Client: Which surface of the target does this antibody Fv cover?

Consultant: A mostly helical face, rich in charged side chains, together with some neighbouring loops. The target is a ribbon-helix-helix CopG domain-containing protein from Bacillota, possibly just one domain of it. All structures and binding changes here are computed, and none is confirmed by measurement.

Client: The target sequence is: MSRVQFYPDKDLLKALDKDAKRYGVTMSMLVNDLLKRHYGLVPETSLSETELNSIIFQEIKDFIKSKKTGEEFDLLRASKTFSEIEMTYSGRPSTIRAKIGKNFAKAVGHHPDFKGVEVVKINDKIKRNLNNAAIYRIK

The starting Fv, numbered sequentially along each chain, is: VH: EVQLVESGGGLIQPGGSLRLSCVVSGFRVSLFYMSWIRQAPGKGLEWVSVITSSGFTEYADSVKGRFTISRDSSQNTLYLQMNSLRAEDTAVYYCARTDPFQYAWGQGTLVTVSS VL: DIQMTQSPSPLSASVGDRVTITCQASQDVYEYLNWYQQKPGKAPKLLIHDADLLEAGVPSRFSGSGSGTDFTFTISSLQPEDIATYYCQQLFSDSLTFGGGTKVEIK

Here is the predicted structure of the unmutated complex.
């Protein structure tokens, strides 16, 4: 609904860009989380969106350690936190699940932890399971 | 406020066992990468062990088979079980959160292994 | 395990000198490298994360650079309070190994 824009100085932009890439999140998600923490707007009983994204990425990283070339997976299998997001996040679960799914899809093949992962495609279309989750594969 | 408080250090003879505890507040211990790091007197920092949110564990070669990292989510506590202790295990042992979002260290607990 | 080779060790310099510490990884760790300062009797303090990002409250005379296998930590003008031991740590692999440390002393 509402959008805020500003001109970060060069050093701030560099720091935001590097941290967003390290966490595997968008710059908007990162900035929103940082400001929410500054103003005390993150509930004590929940994780921020960026924290949740980071935990899910760590779970996927751990999951793929035992997998072999050619093995397929989706995020519901790879991350318990992702599969249970309505139980662990107090916001709107369908929106945050979609954001994290997009963040992981963007990280595949690019983020150092996921360079060995690719999306599976059939006839140039992303392969999906019965829950409409994208299928990934260990390269 | 994030706090990590180690305890359980002390003087022990070679071959003995100790369990270190790290009581965590300000975050849930089971949700993040948690590590033990040690420093022998007058020496550098040495990573000892890690446990991940999914329960995956890894150990430095120098402690494999003798040390076990674990946690108790209900007590919000990280543990290091140290068996078959040797003189070279003498160090200050630090509990740490080694997560890209926030790095945090405890104050350390001294383990002395001497005959 | 990824070996982290840190040099020099030790280092003596005068107040106002530019101090350079290097860290070499045995394999690619990307930018997943931290620099710590440790004073006697204290826990290590994180100064720099991800090779070149300064932690909040850390003076601007501290800086880092590098990626892959070769990393550099610089104090642009050494101050008396910078007497400490400095460590690099890689955070790419599950074995989160440290460099051997560089003790910085005033000559």

I label binder residues VH or VL, so unlabelled ones belong to the target. The best design so far is the template. What happens with VL leucine 53 to isoleucine, where the leucine rests against Ala15 and Lys18?

Consultant: Predicted affinity decreases sharply, and no reliable binding arrangement emerges. Isoleucine branches closer to the backbone, so it may fit poorly against this helix despite being just as hydrophobic.

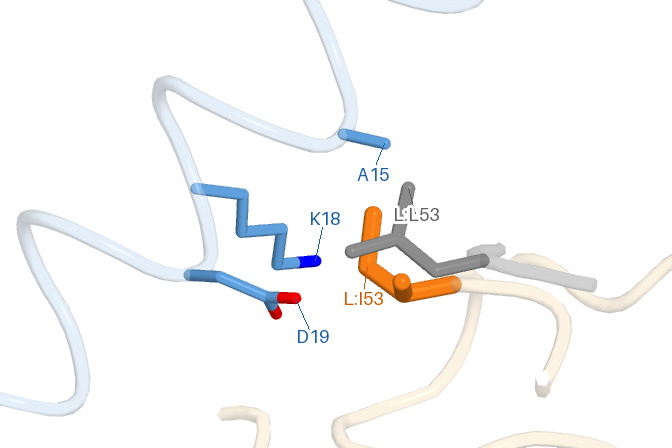
VL leucine 53 to isoleucine beside Ala15, Lys18 and Asp19, with the old side chain gray, the new one orange and target residues blue. Each close-up shows one of several predicted models, with close polar atoms joined by dashes; the discussion ignores those that don't recur across predictions.

Client: Another candidate pairs VH phenylalanine 56 to tyrosine with VL tyrosine 32 to isoleucine. The phenylalanine contacts Lys65, while the tyrosine lies against Arg22 and Pro112 and hydrogen-bonds to His111.

Consultant: The modelled interaction gets much weaker, leaving no dependable picture of the complex. Losing the ring against Arg22 is a plausible cause, but this pair alone cannot assign blame.

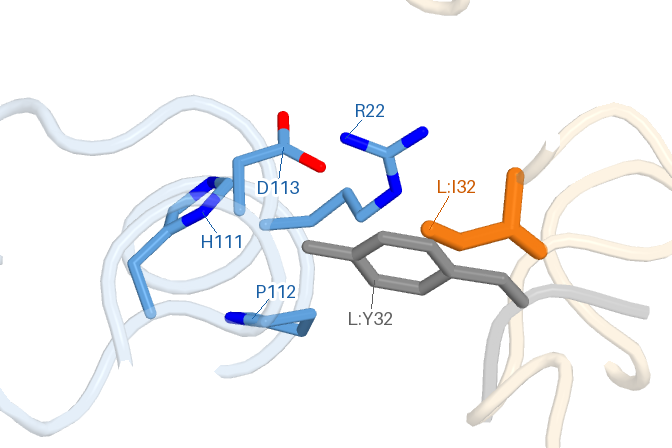
VL tyrosine 32 to isoleucine, with Arg22, His111, Pro112 and Asp113.

Client: What about VH leucine 31 to tyrosine plus VH glutamine 102 to lysine? The leucine touches Leu47, and the glutamine has no lasting partner.

Consultant: Predicted affinity increases, and this becomes the template. VH Tyr31 reaches Ile55 as well as Leu47, and VH Lys102 forms a salt bridge with Glu51, though it sits near the positive Arg37. Elsewhere, VL Asp94 gains a bridge to Lys61, while VH Phe101 leaves Thr50, Glu51 and Ser54. Either replacement could be responsible.

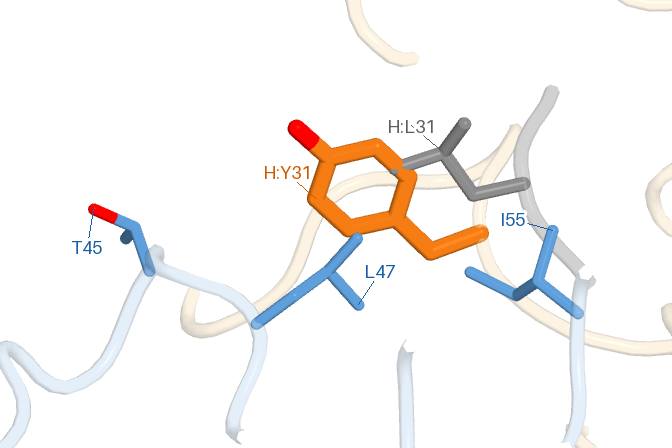
VH leucine 31 to tyrosine, with Thr45, Leu47 and Ile55.

Client: And VH phenylalanine 56 to tyrosine by itself? That ring now lies against Asp62 and Lys65.

Consultant: Predicted affinity is essentially unchanged, so the template stays. Tyrosine keeps the same contacts, and its hydroxyl apparently adds little. This points to VL Ile32 as the trouble in the earlier pair.

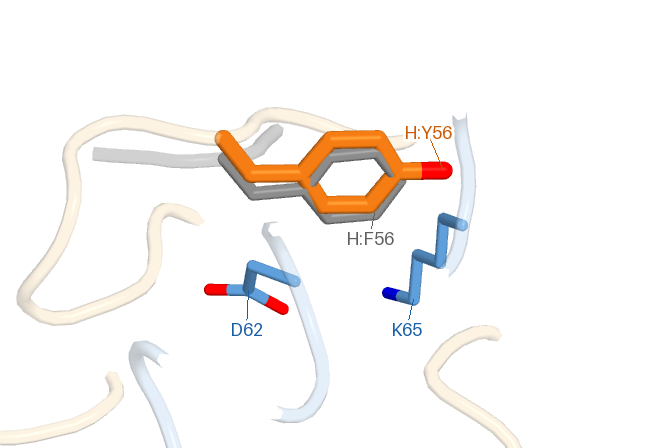
VH phenylalanine 56 to tyrosine, with Asp62 and Lys65.

Client: In this template VL Tyr32 leans on Arg22. How does VL tyrosine 32 to glutamate fare?

Consultant: There is a large decrease in predicted affinity, and the complex cannot be placed with confidence. Glutamate could in principle pair with arginine, but both it and isoleucine lack the flat aromatic face that this spot seems to need.

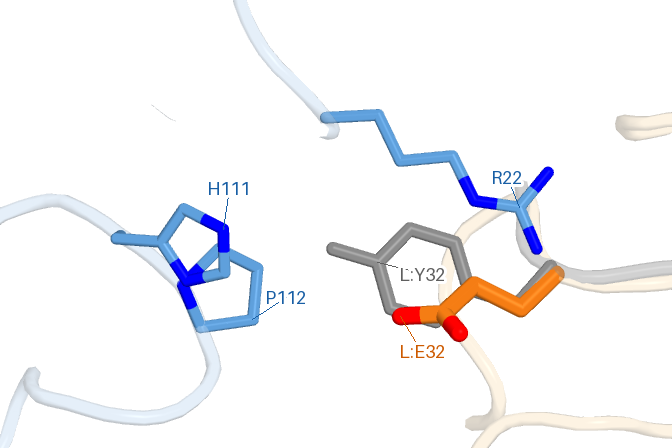
VL tyrosine 32 to glutamate, with Arg22, His111 and Pro112.

Client: Take VL aspartate 52 to glutamate with VL aspartate 94 to glutamine. The former aspartate forms salt bridges with Lys14 and Lys18, the latter with Lys61 and Lys65, close to the negative Asp62.

Consultant: Together they make the modelled interaction far weaker, with no trustworthy geometry to inspect. One lengthens an acid and the other removes a charge. Either might disrupt pairing with the lysines.

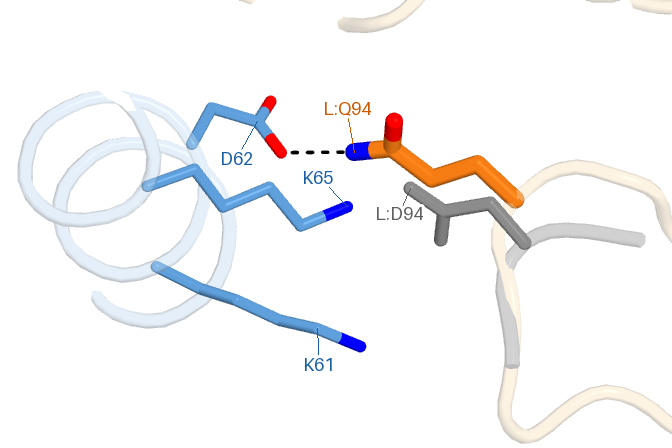
VL aspartate 94 to glutamine, with Lys61, Asp62 and Lys65.

Client: What of VH lysine 102 to proline, at the residue that pairs with Glu51 near Arg37?

Consultant: Predicted affinity decreases. Proline makes no persistent target contact, and a new backbone hydrogen bond from VH Gly26 to Glu44 does not compensate. The lost salt bridge probably matters, although proline may also reshape CDR-H3. The lysine stays.

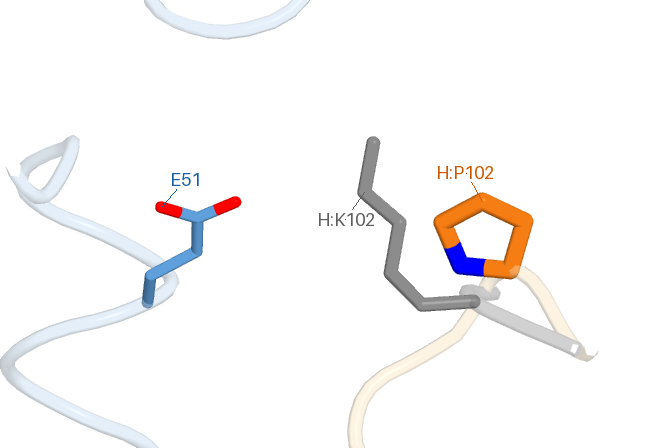
VH lysine 102 to proline, with Glu51.

Client: Framework residue VL His49 hydrogen-bonds to Asp19. What follows from VL histidine 49 to arginine?

Consultant: The modelled interaction gets stronger, and the replacement enters the template. The hydrogen bond becomes a salt bridge. Arginine is reliably positive where histidine is mostly neutral, which likely suits Asp19 better.

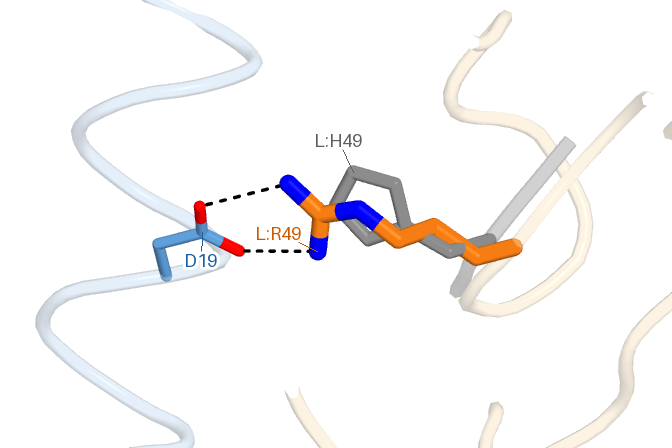
VL histidine 49 to arginine, with Asp19.

Client: VH Thr52 hydrogen-bonds to Asp62. How about VH threonine 52 to arginine?

Consultant: Predicted affinity stays about level, so threonine remains. Arginine forms a salt bridge with Asp62 but also approaches Lys61 and Lys65, and their repulsion may cancel the gain. VL Asp94 also ends up clear of Asp62.

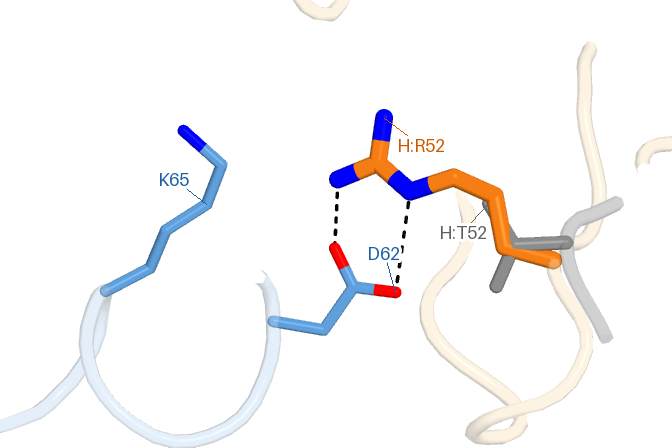
VH threonine 52 to arginine, with Asp62 and Lys65.

Client: Consider VL aspartate 50 to tryptophan. The aspartate lies against Arg22 in a salt bridge, makes a backbone hydrogen bond with Lys18, and sits near the like-charged Asp19.

Consultant: This candidate's modelled interaction is weaker, and it is set aside. Tryptophan keeps the backbone bond and touches Arg22, adding a hydrogen bond to Asp19, while VL Leu53 reaches Lys14. However, the salt bridge disappears and VL Tyr32 loses Arg22. Those losses seem to outweigh the relief from repulsion.

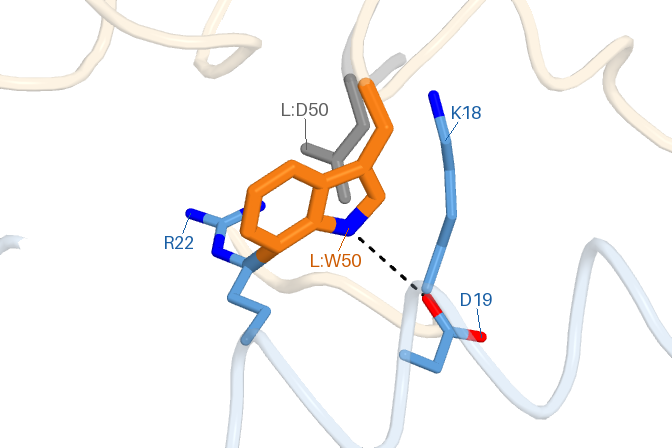
VL aspartate 50 to tryptophan, with Lys18, Asp19 and Arg22.

Client: VL Leu91 only grazes Arg22. What does VL leucine 91 to aspartate do?

Consultant: It increases predicted affinity and is carried forward. Aspartate engages Arg22 through a salt bridge and a backbone hydrogen bond. VL Asp50 no longer presses against that arginine but keeps its own bridge. A marginal hydrophobic contact gives way to a complementary charge, which probably explains the gain.

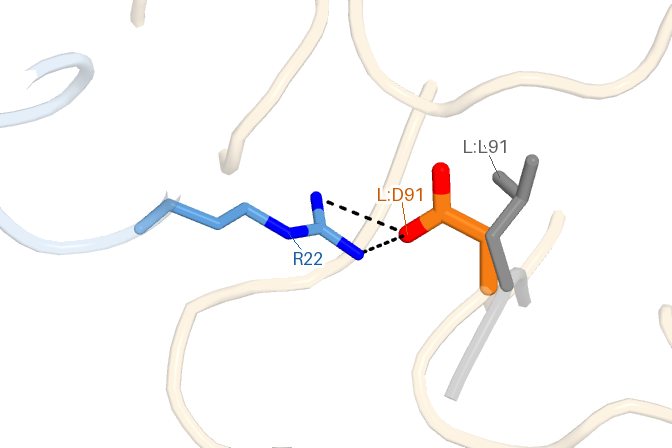
VL leucine 91 to aspartate, with Arg22.

Client: Suppose we revert VH tyrosine 31 to leucine, where the ring covers Leu47 and Ile55?

Consultant: The modelled interaction hardly changes, and the template keeps tyrosine. Leucine touches only Ile55, which apparently suffices. That suggests VH Lys102 supplies more of the gain from their joint introduction.

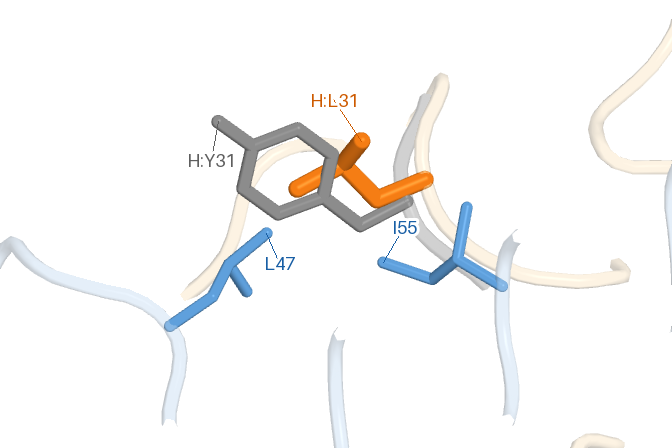
VH tyrosine 31 to leucine, with Leu47 and Ile55.

Client: Now VH tyrosine 33 to glutamate accompanies VH phenylalanine 56 to tyrosine. The old tyrosine contacts Gln58, and the phenylalanine contacts Asp62 and Lys65.

Consultant: Predicted affinity increases, so both join the template. VH Tyr56 keeps the phenylalanine's contacts, VH Glu33 has no stable partner, and VH Thr52 now settles against Gln58. Since VH Tyr56 alone is neutral in an earlier template, the glutamate is the likelier contributor, but the contacts do not clearly explain why.

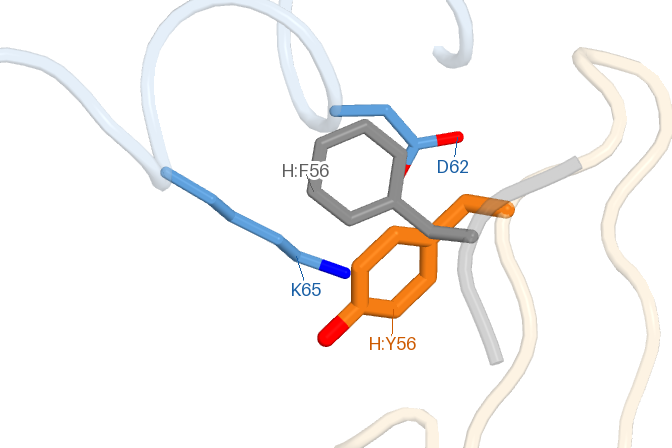
VH phenylalanine 56 to tyrosine, with Asp62 and Lys65.

Client: And VH serine 53 to alanine with VH serine 54 to aspartate? The former just brushes Ile55 and Gln58. The latter sits against Glu59 and Asp62, hydrogen-bonding to Asp62.

Consultant: A steep decrease in predicted affinity follows, with no convincing bound arrangement. Aspartate would trade a hydrogen-bond donor for a negative charge beside acidic residues. That is the likely problem, though the alanine cannot be cleared.

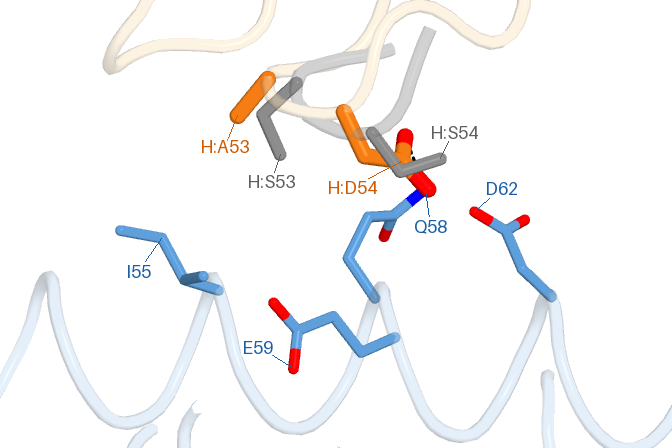
VH serine 54 to aspartate and VH serine 53 to alanine, with Ile55, Gln58, Glu59 and Asp62.

Client: VH Phe101 rests on Asp19, Arg22 and Tyr23. What comes of VH phenylalanine 101 to isoleucine?

Consultant: The modelled interaction is about as strong as before, and phenylalanine is retained. Isoleucine touches the same residues, while VH Phe32 picks up Glu51. Hydrophobic bulk seems sufficient here, even without a ring.

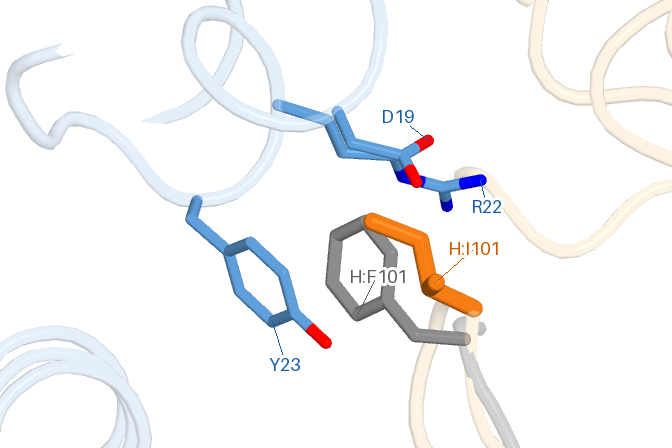
VH phenylalanine 101 to isoleucine, with Asp19, Arg22 and Tyr23.

Client: Which design is best overall?

Consultant: The one carrying VH Tyr31, Glu33, Tyr56 and Lys102 with VL Arg49 and Asp91. Its predicted affinity is far higher than the starting design's, and its interface is modelled with confidence.

Its sequence is: VH: EVQLVESGGGLIQPGGSLRLSCVVSGFRVSYFEMSWIRQAPGKGLEWVSVITSSGYTEYADSVKGRFTISRDSSQNTLYLQMNSLRAEDTAVYYCARTDPFKYAWGQGTLVTVSS VL: DIQMTQSPSPLSASVGDRVTITCQASQDVYEYLNWYQQKPGKAPKLLIRDADLLEAGVPSRFSGSGSGTDFTFTISSLQPEDIATYYCQQDFSDSLTFGGGTKVEIK

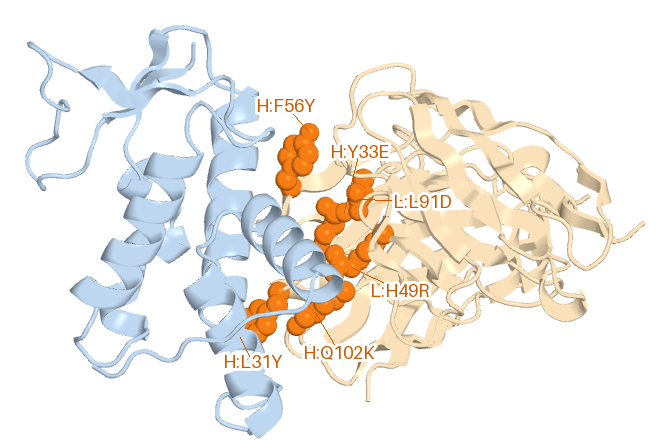
The whole final complex, with the target pale blue, the binder pale orange and side chains that differ from the start as orange spheres.

Client: So what does this target want from a binder?

Consultant: The predictions favor charges matched to their immediate surroundings. Arg22 is central, taking aspartates at VL 50 and 91 and an aromatic ring at VL 32. Asp19 favors arginine at VL 49, and Glu51 favors lysine at VH 102. Aspartates at VL 52 and 94 serve the lysine pairs at either side of the site, although their separate importance is unresolved.

Around Asp62, the favored design keeps small hydroxyl side chains at VH 52 and 54. VL 53 prefers leucine to isoleucine, whereas VH 31 and 101 accept either the aromatic or the aliphatic residue tried, and VH 56 takes either ring. VH 33 can do without its ring.

The predictions argue against removing the VL 32 ring, trading the VL 50 charge for bulk, putting proline at VH 102 and, less certainly, placing an acid beside Glu59 and Asp62. A new salt bridge appears to offer little when like charges flank its partner as closely as Lys61 and Lys65 flank Asp62.